# Side-chain edits in a minibinder against a Rhodobacterales cupin

The target is a Cupin 2 conserved barrel domain-containing protein from Rhodobacterales; the sequence used may cover only one domain. The binding site lies almost entirely on β-strands and combines hydrophobic side chains with several charged ones.

Target sequence: MKVEKRHIRSFRVHPLGFYYLVLSSGEVTRRLHVYSENADFSADNTWHTHEFDLDSNVLAGSIKNYIAEFVPDREANLKEFSVTYDDGRSILHETGRLGAISEVVNFTCGAGQHYFIKAGTIHRAKNMDSRCVTHVRMRHQGQKIFSYGSEESPFLRRQVSDTESSEIFEILRENDLIAF

Starting minibinder, 69 residues: VLVQAGGSYVMLPIENPDEDDEDDEEAMEATVDEVLATLEEHGLPPVSRDEIRKIYREQKKKLRRIRAQ

Modelled complex:
Amino acid sequence: MKVEKRHIRSFRVHPLGFYYLVLSSGEVTRRLHVYSENADFSADNTWHTHEFDLDSNVLAGSIKNYIAEFVPDREANLKEFSVTYDDGRSILHETGRLGAISEVVNFTCGAGQHYFIKAGTIHRAKNMDSRCVTHVRMRHQGQKIFSYGSEESPFLRRQVSDTESSEIFEILRENDLIAF
Amino acid sequence: VLVQAGGSYVMLPIENPDEDDEDDEEAMEATVDEVLATLEEHGLPPVSRDEIRKIYREQKKKLRRIRAQ
Repeated sequence: MKVEKRHIRSFRVHPLGFYYLVLSSGEVTRRLHVYSENADFSADNTWHTHEFDLDSNVLAGSIKNYIAEFVPDREANLKEFSVTYDDGRSILHETGRLGAISEVVNFTCGAGQHYFIKAGTIHRAKNMDSRCVTHVRMRHQGQKIFSYGSEESPFLRRQVSDTESSEIFEILRENDLIAF
Repeated sequence: VLVQAGGSYVMLPIENPDEDDEDDEEAMEATVDEVLATLEEHGLPPVSRDEIRKIYREQKKKLRRIRAQ
């Protein structure tokens, strides 16, 4: 899989702390995710779920996934939010549940390794190297989306800047992911 | 349930973590089937059904402890 140079500027910033490019859309949406420790946009890597089955192949670097359970408790301080999308923005709505997150398992994948996480699973991910690239397939299931202890401000998934574009290009080029 | 095969991972939920094992066998077998199908879809080496069942039951116990807190 390779990315044409002219498409690098079409990457966008993601609220979970990575740049992404939509490669194709449909029943299965394919995205390329690029993580860099030099990313300077504001992001919040919170515990969350997806409406889709997450199918990821690690192309460069490594990534650690944490899987958790939400334990309802009226006396706890962590808020559960449901998430909807309006005009490219994530909107958070309080569900009224309070509780705590309890980590169940975690695992790390490096280049050439693959992971699958079923829709509705509470998780978060962290790149374990300064640069990480994953190819993600999302099989849409229409599950309700939740986020835990999230910031209340909407997040705009803006297009990358020229500086960000240059960094993404270098990461992809170094890993032989650019089509010339 | 987290199943590792050839350095790769498949994470599927346990649908009825509080159910007794006797009443959960059908759900467990459906989960085992889905793990195997997912491994095959991605060209990953198969894991024996017995090993997946063992992992399922171990993870179910852990989840029951977490939920009981």

All structures and binding effects described here are computed, and none has been measured.

In the starting design, the binder's second strand pairs with the target backbone at His114, Phe116 and Lys118. Its first strand rests on target Val105 and Phe107. The first helix meets target Asp55, Phe116, Lys118 and Arg139, and the second meets Glu69 and Val104. Each variant is made from the best design so far and compared with it.

## 1. G7T, S8N and V10F

Together, G7T, S8N and V10F give a large predicted loss. Before the edits, binder loop residue Gly7 hydrogen-bonds through its backbone to target Gln113. On the binder's second strand, Ser8 bonds to the backbone of target His114, and Val10 lies against target Phe116. The variant cannot be placed reliably on the target, so its contacts are unknown and no single edit can be blamed. All three are dropped.

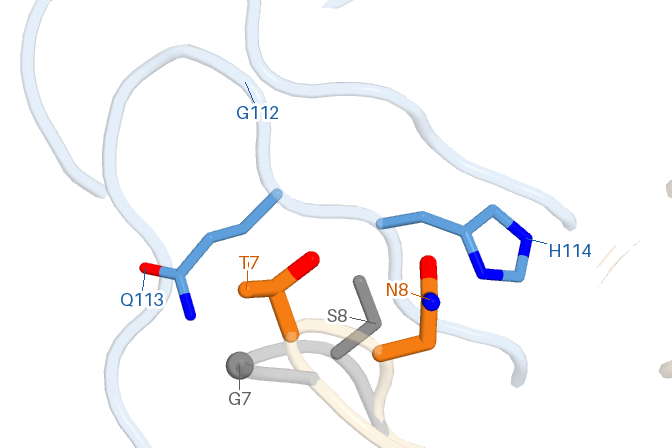
G7T and S8N near target Gly112, Gln113 and His114, with old side chains in gray, new ones in orange and target residues in blue. The close-ups each come from a single predicted structure, whose polar contacts are dashed; a bond that most other predictions lack is treated as absent in the text.

## 2. Y9L

Y9L is predicted to be strongly deleterious. Binder Tyr9, on the second strand, covers target Phe107 and Cys109 while its backbone pairs with His114 and Phe116. No dependable bound structure emerges with leucine. The smaller, branched side chain probably cannot replace the broad face of an aromatic ring, and Tyr9 stays.

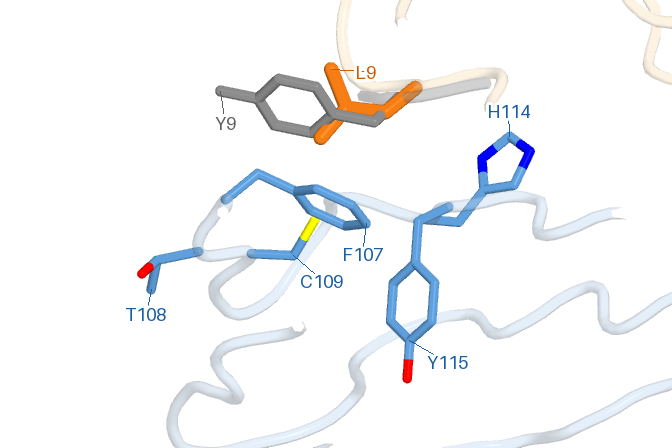
Y9L beside target Phe107, Cys109, His114 and Tyr115.

## 3. R67Q

With R67Q, predicted binding is weaker. Arg67, on the binder's second helix, forms a salt bridge with target Glu69, whereas glutamine only grazes target Val71. Loss of the charge pair is the likely cost, and the starting design is retained.

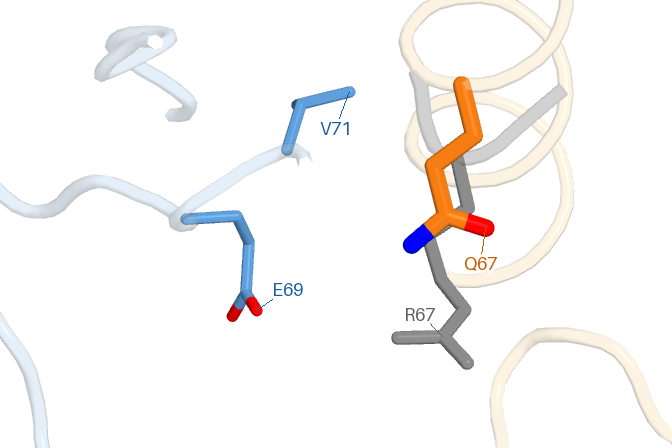
R67Q with target Glu69 and Val71.

## 4. L2F

The L2F variant underperforms in silico by a wide margin. Leu2, on the binder's first strand, sits against target Val105 and Phe107. Phenylalanine is also hydrophobic, but its larger, rigid ring may not fit there. The modelled complex is too uncertain to confirm this, and the edit is discarded.

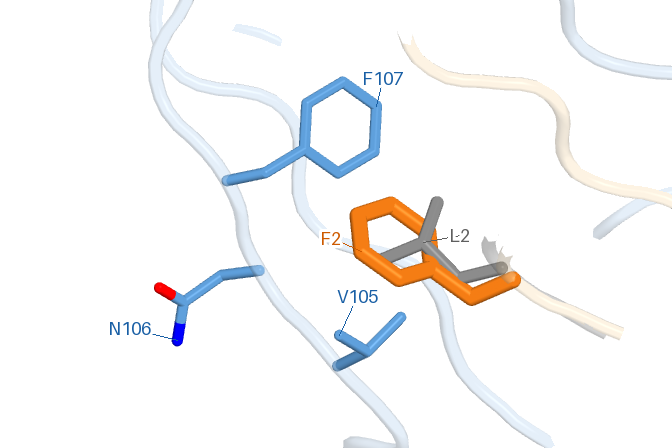
L2F next to target Val105, Asn106 and Phe107.

## 5. T38I

T38I is predicted to be beneficial. Both side chains at this position on the binder's first helix contact target Phe116. Isoleucine replaces a hydroxyl with more hydrocarbon, which plausibly suits the nonpolar ring better. The gain comes despite loss of the hydrogen bond from binder Gly7 to target Gln113, and this variant becomes the best design so far.

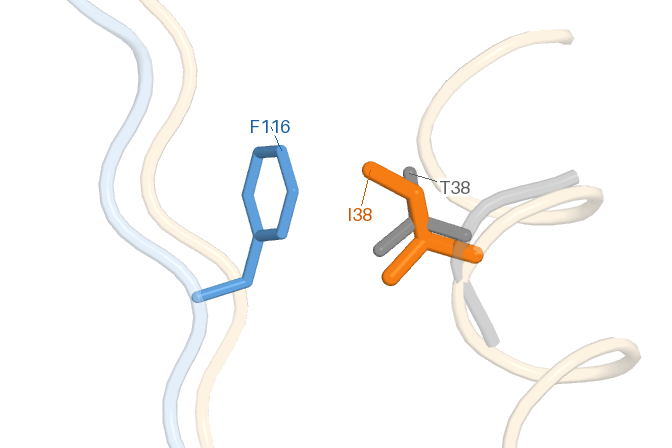
T38I with target Phe116.

## 6. K54R

K54R is predicted to be neutral. Neither lysine nor arginine at this position on the binder's second helix keeps a contact with the target. Elsewhere, binder His42 loses its packing against target His114, at no evident cost. The edit is not carried forward.

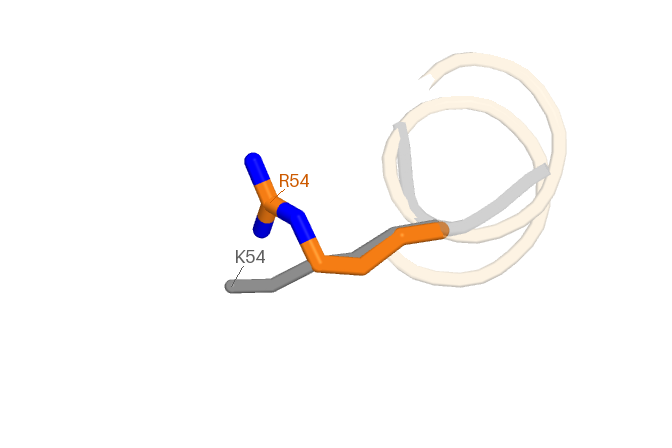
K54R, with no target residue close enough to be drawn.

## 7. Q69M

Predicted binding is essentially unchanged by Q69M. Gln69, the binder's last residue, only brushes target Val71, and methionine finds no lasting partner. The extra hydrophobic surface apparently goes unused, and Gln69 remains.

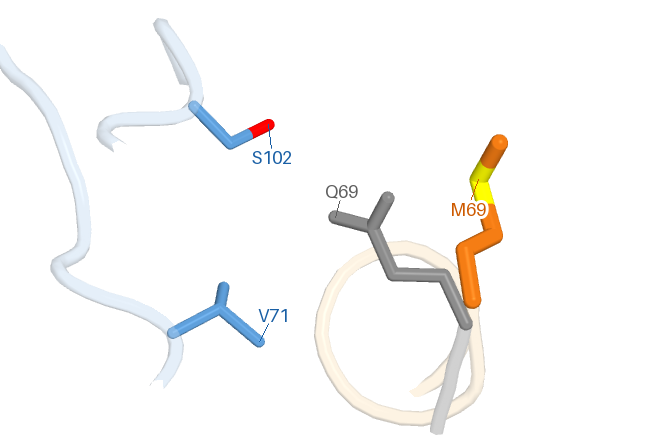
Q69M near target Val71 and Ser102.

## 8. G7T

On its own, G7T yields a predicted gain. Binder Gly7 by now makes only glancing contact with target Cys109 and Gln113. Threonine rests against Gln113 and adds a backbone-to-backbone hydrogen bond with target His114, which may help by extending the strand pairing. Binder Ser8 also shifts its hydrogen bond from the backbone of His114 to the side chain.

Thr7 is carried forward with Ile38. The result suggests that the loss in variant 1 involves S8N, V10F or the combination, although that variant also lacks Ile38.

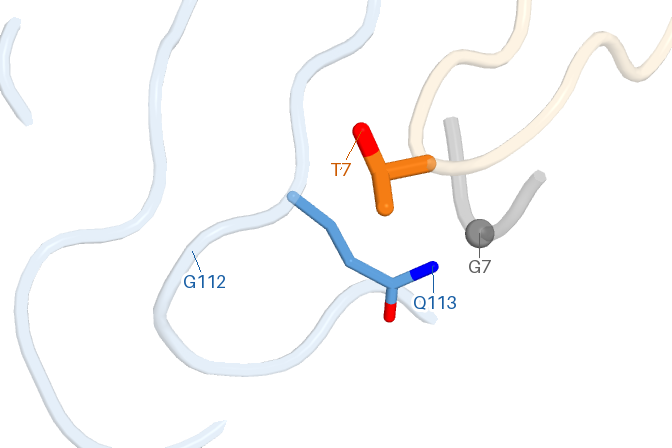
G7T beside target Gly112 and Gln113.

## 9. K54R

In the design carrying Thr7, K54R makes no appreciable predicted difference. Binder position 54 again has no stable partner on the target. Binder Glu34 gains packing against target Lys118 without a detectable benefit, and the edit is left out.

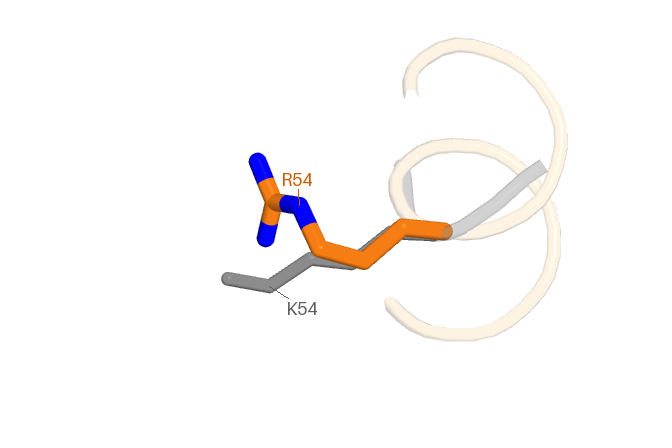
K54R, with no target residue within drawing range.

## 10. E41D

E41D is neutral in silico. Glu41, on the binder's first helix, forms a salt bridge with target Arg139 in the starting design but hardly reaches it in the best design so far. The shorter aspartate loses this marginal contact, which seems to contribute little. Glu41 is kept.

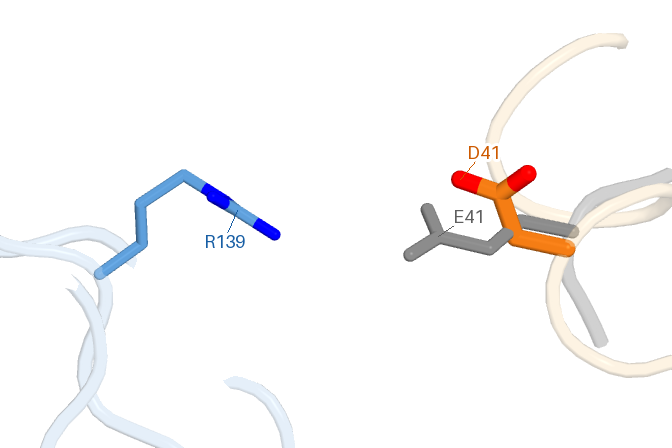
E41D with target Arg139.

## 11. E41G

By the model, the E41G variant is about as likely to bind as the best design so far. Glycine removes the side chain and its faint contact with target Arg139, and binder Val10 also stops packing against target Phe116. The result supports the view that this design needs no acid at position 41. The edit is not adopted.

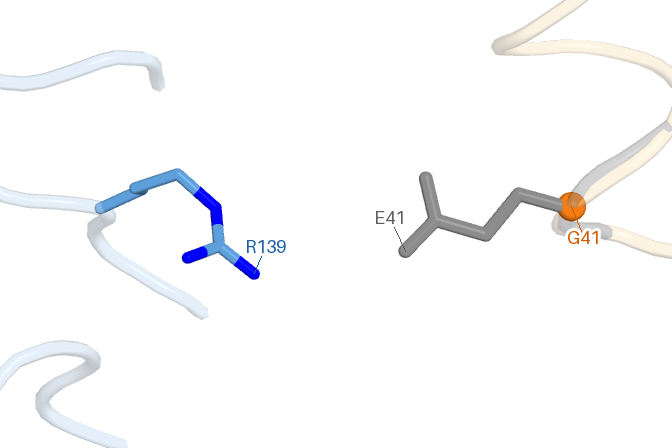
E41G with target Arg139.

## 12. M11L

M11L produces a predicted loss. Met11, on the binder's second strand, contacts target Ile67 and Ile117 and pairs with the backbone of Phe116 and Lys118. Leucine keeps all of this and adds target Thr121, so the contacts do not explain the result. Its branched shape may fit less comfortably, and the edit is dropped.

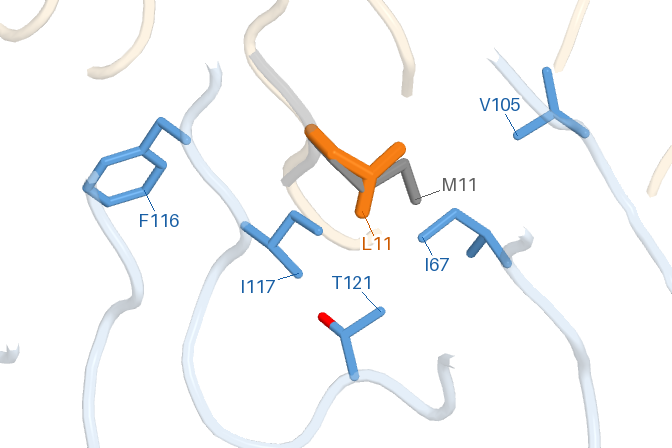
M11L among target Ile67, Val105, Phe116, Ile117 and Thr121.

## 13. H42E

Predicted binding is far weaker with H42E. His42, on the binder's first helix, hydrogen-bonds to target Asp55 and His114. Glutamate still lies against His114 and gains a salt bridge with target Arg137, but it loses those hydrogen bonds and puts a negative charge beside Asp55. Binder Thr7 and Ser8 also lose their bonds to His114, although the Thr7 backbone gains one to target Gln113. Repulsion and the disrupted bonding probably outweigh the new salt bridge, and His42 stays.

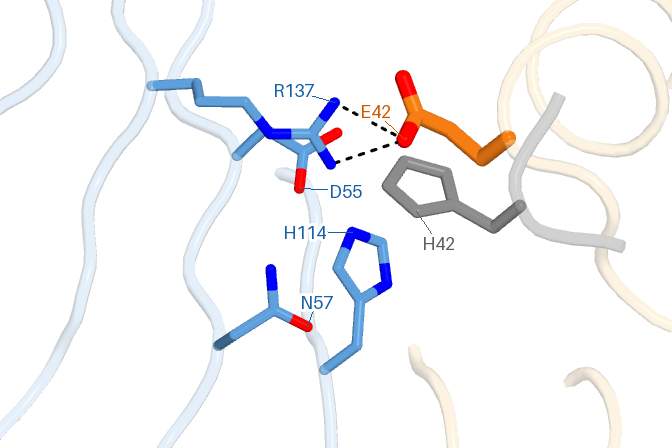
H42E with target Asp55, Asn57, His114 and Arg137.

## 14. T7G, M11Y and K54R

The variant combining T7G, M11Y and K54R outperforms the best design so far in silico. Binder Tyr11 preserves the backbone pairing and the contact with target Ile67, while exchanging Ile117 for Val105 and Thr121. Binder Gly7 gives up threonine's packing on target Gln113 and its backbone bond to His114, and binder Ser8 returns to bonding the His114 backbone. Binder Arg54 has no persistent target contact.

Since Thr7 is favored in variant 8 and K54R is twice neutral, the broad tyrosine ring is a plausible source of the gain, but no variant isolates it. All three edits are carried forward.

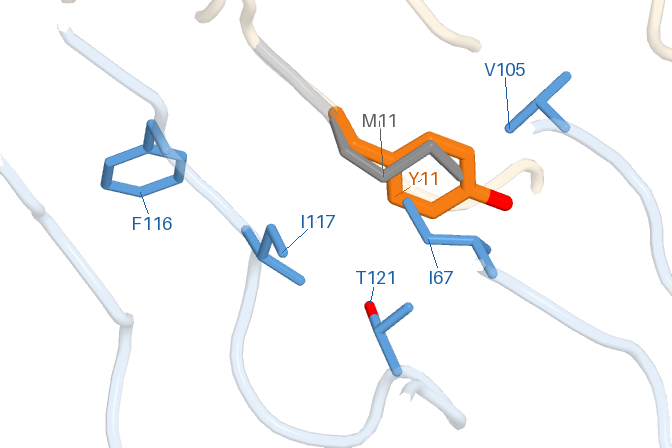
M11Y among target Ile67, Val105, Phe116, Ile117 and Thr121.

## 15. Y9F

Y9F leaves predicted binding about the same. Phenylalanine reproduces the contacts with target Phe107 and Cys109, and the backbone pairing is intact. Set against the large loss with leucine, this suggests that the ring matters and the hydroxyl is dispensable. The binder keeps Tyr9.

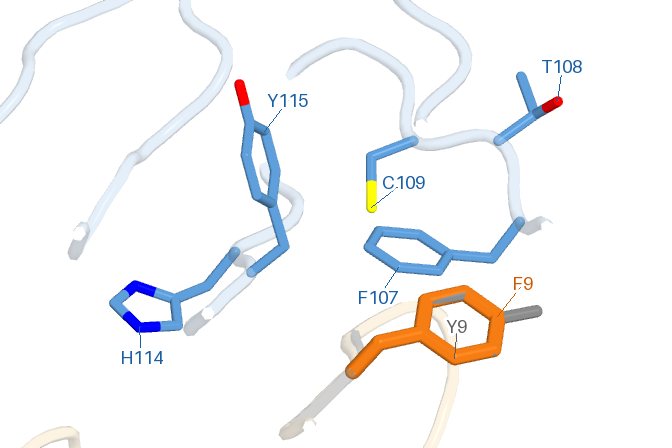
Y9F beside target Phe107, Cys109, His114 and Tyr115.

## 16. Y9F, K62E and Q69R

Y9F, K62E and Q69R are jointly predicted to be neutral. Binder Phe9 again keeps tyrosine's contacts, and binder position 69 has no steady partner before or after. On the second helix, Glu62 loses the packing and hydrogen bond that lysine makes with target Val104. That contact appears expendable, although the edits could offset one another. None is retained.

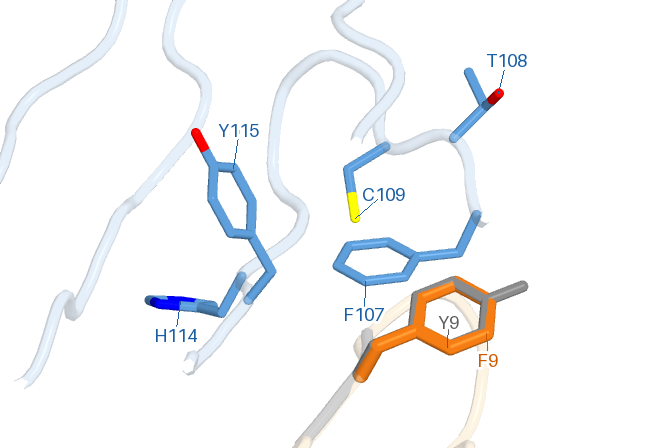
Y9F with target Phe107, Thr108, Cys109, His114 and Tyr115.

## The best design and what the target favors

Variant 14 is the best overall. It differs from the start by M11Y, T38I and K54R, its predicted binding is far stronger, and its interface is modelled with confidence.

Final sequence: VLVQAGGSYVYLPIENPDEDDEDDEEAMEATVDEVLAILEEHGLPPVSRDEIRRIYREQKKKLRRIRAQ

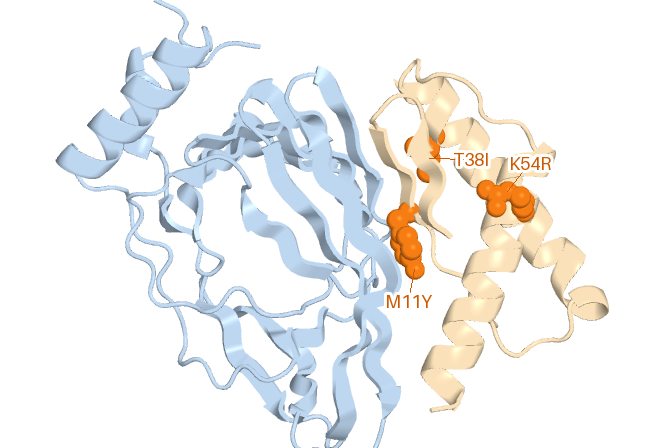
The final complex, with the target in pale blue, the binder in pale orange and the side chains that differ from the start as orange spheres.

The predictions favor a binder strand that pairs with the target backbone at His114, Phe116 and Lys118, surrounded by well-fitted hydrophobic side chains. On the binder, these are an aromatic ring at position 9 against target Phe107 and Cys109, leucine at 2 against Val105 and Phe107, and isoleucine at 38 against Phe116. Tyrosine at 11 is also favored, though only tested in combination. Among polar contacts, the predictions favor histidine at 42 to hydrogen-bond with target Asp55, and arginine at 67 to pair with Glu69.

They disfavor phenylalanine at binder position 2, leucine at 9 or 11, a negative charge at 42, loss of the positive charge at 67, and the combination of G7T, S8N and V10F. The edits tried at positions 41, 54 and 69, which have little or no target contact, make little predicted difference.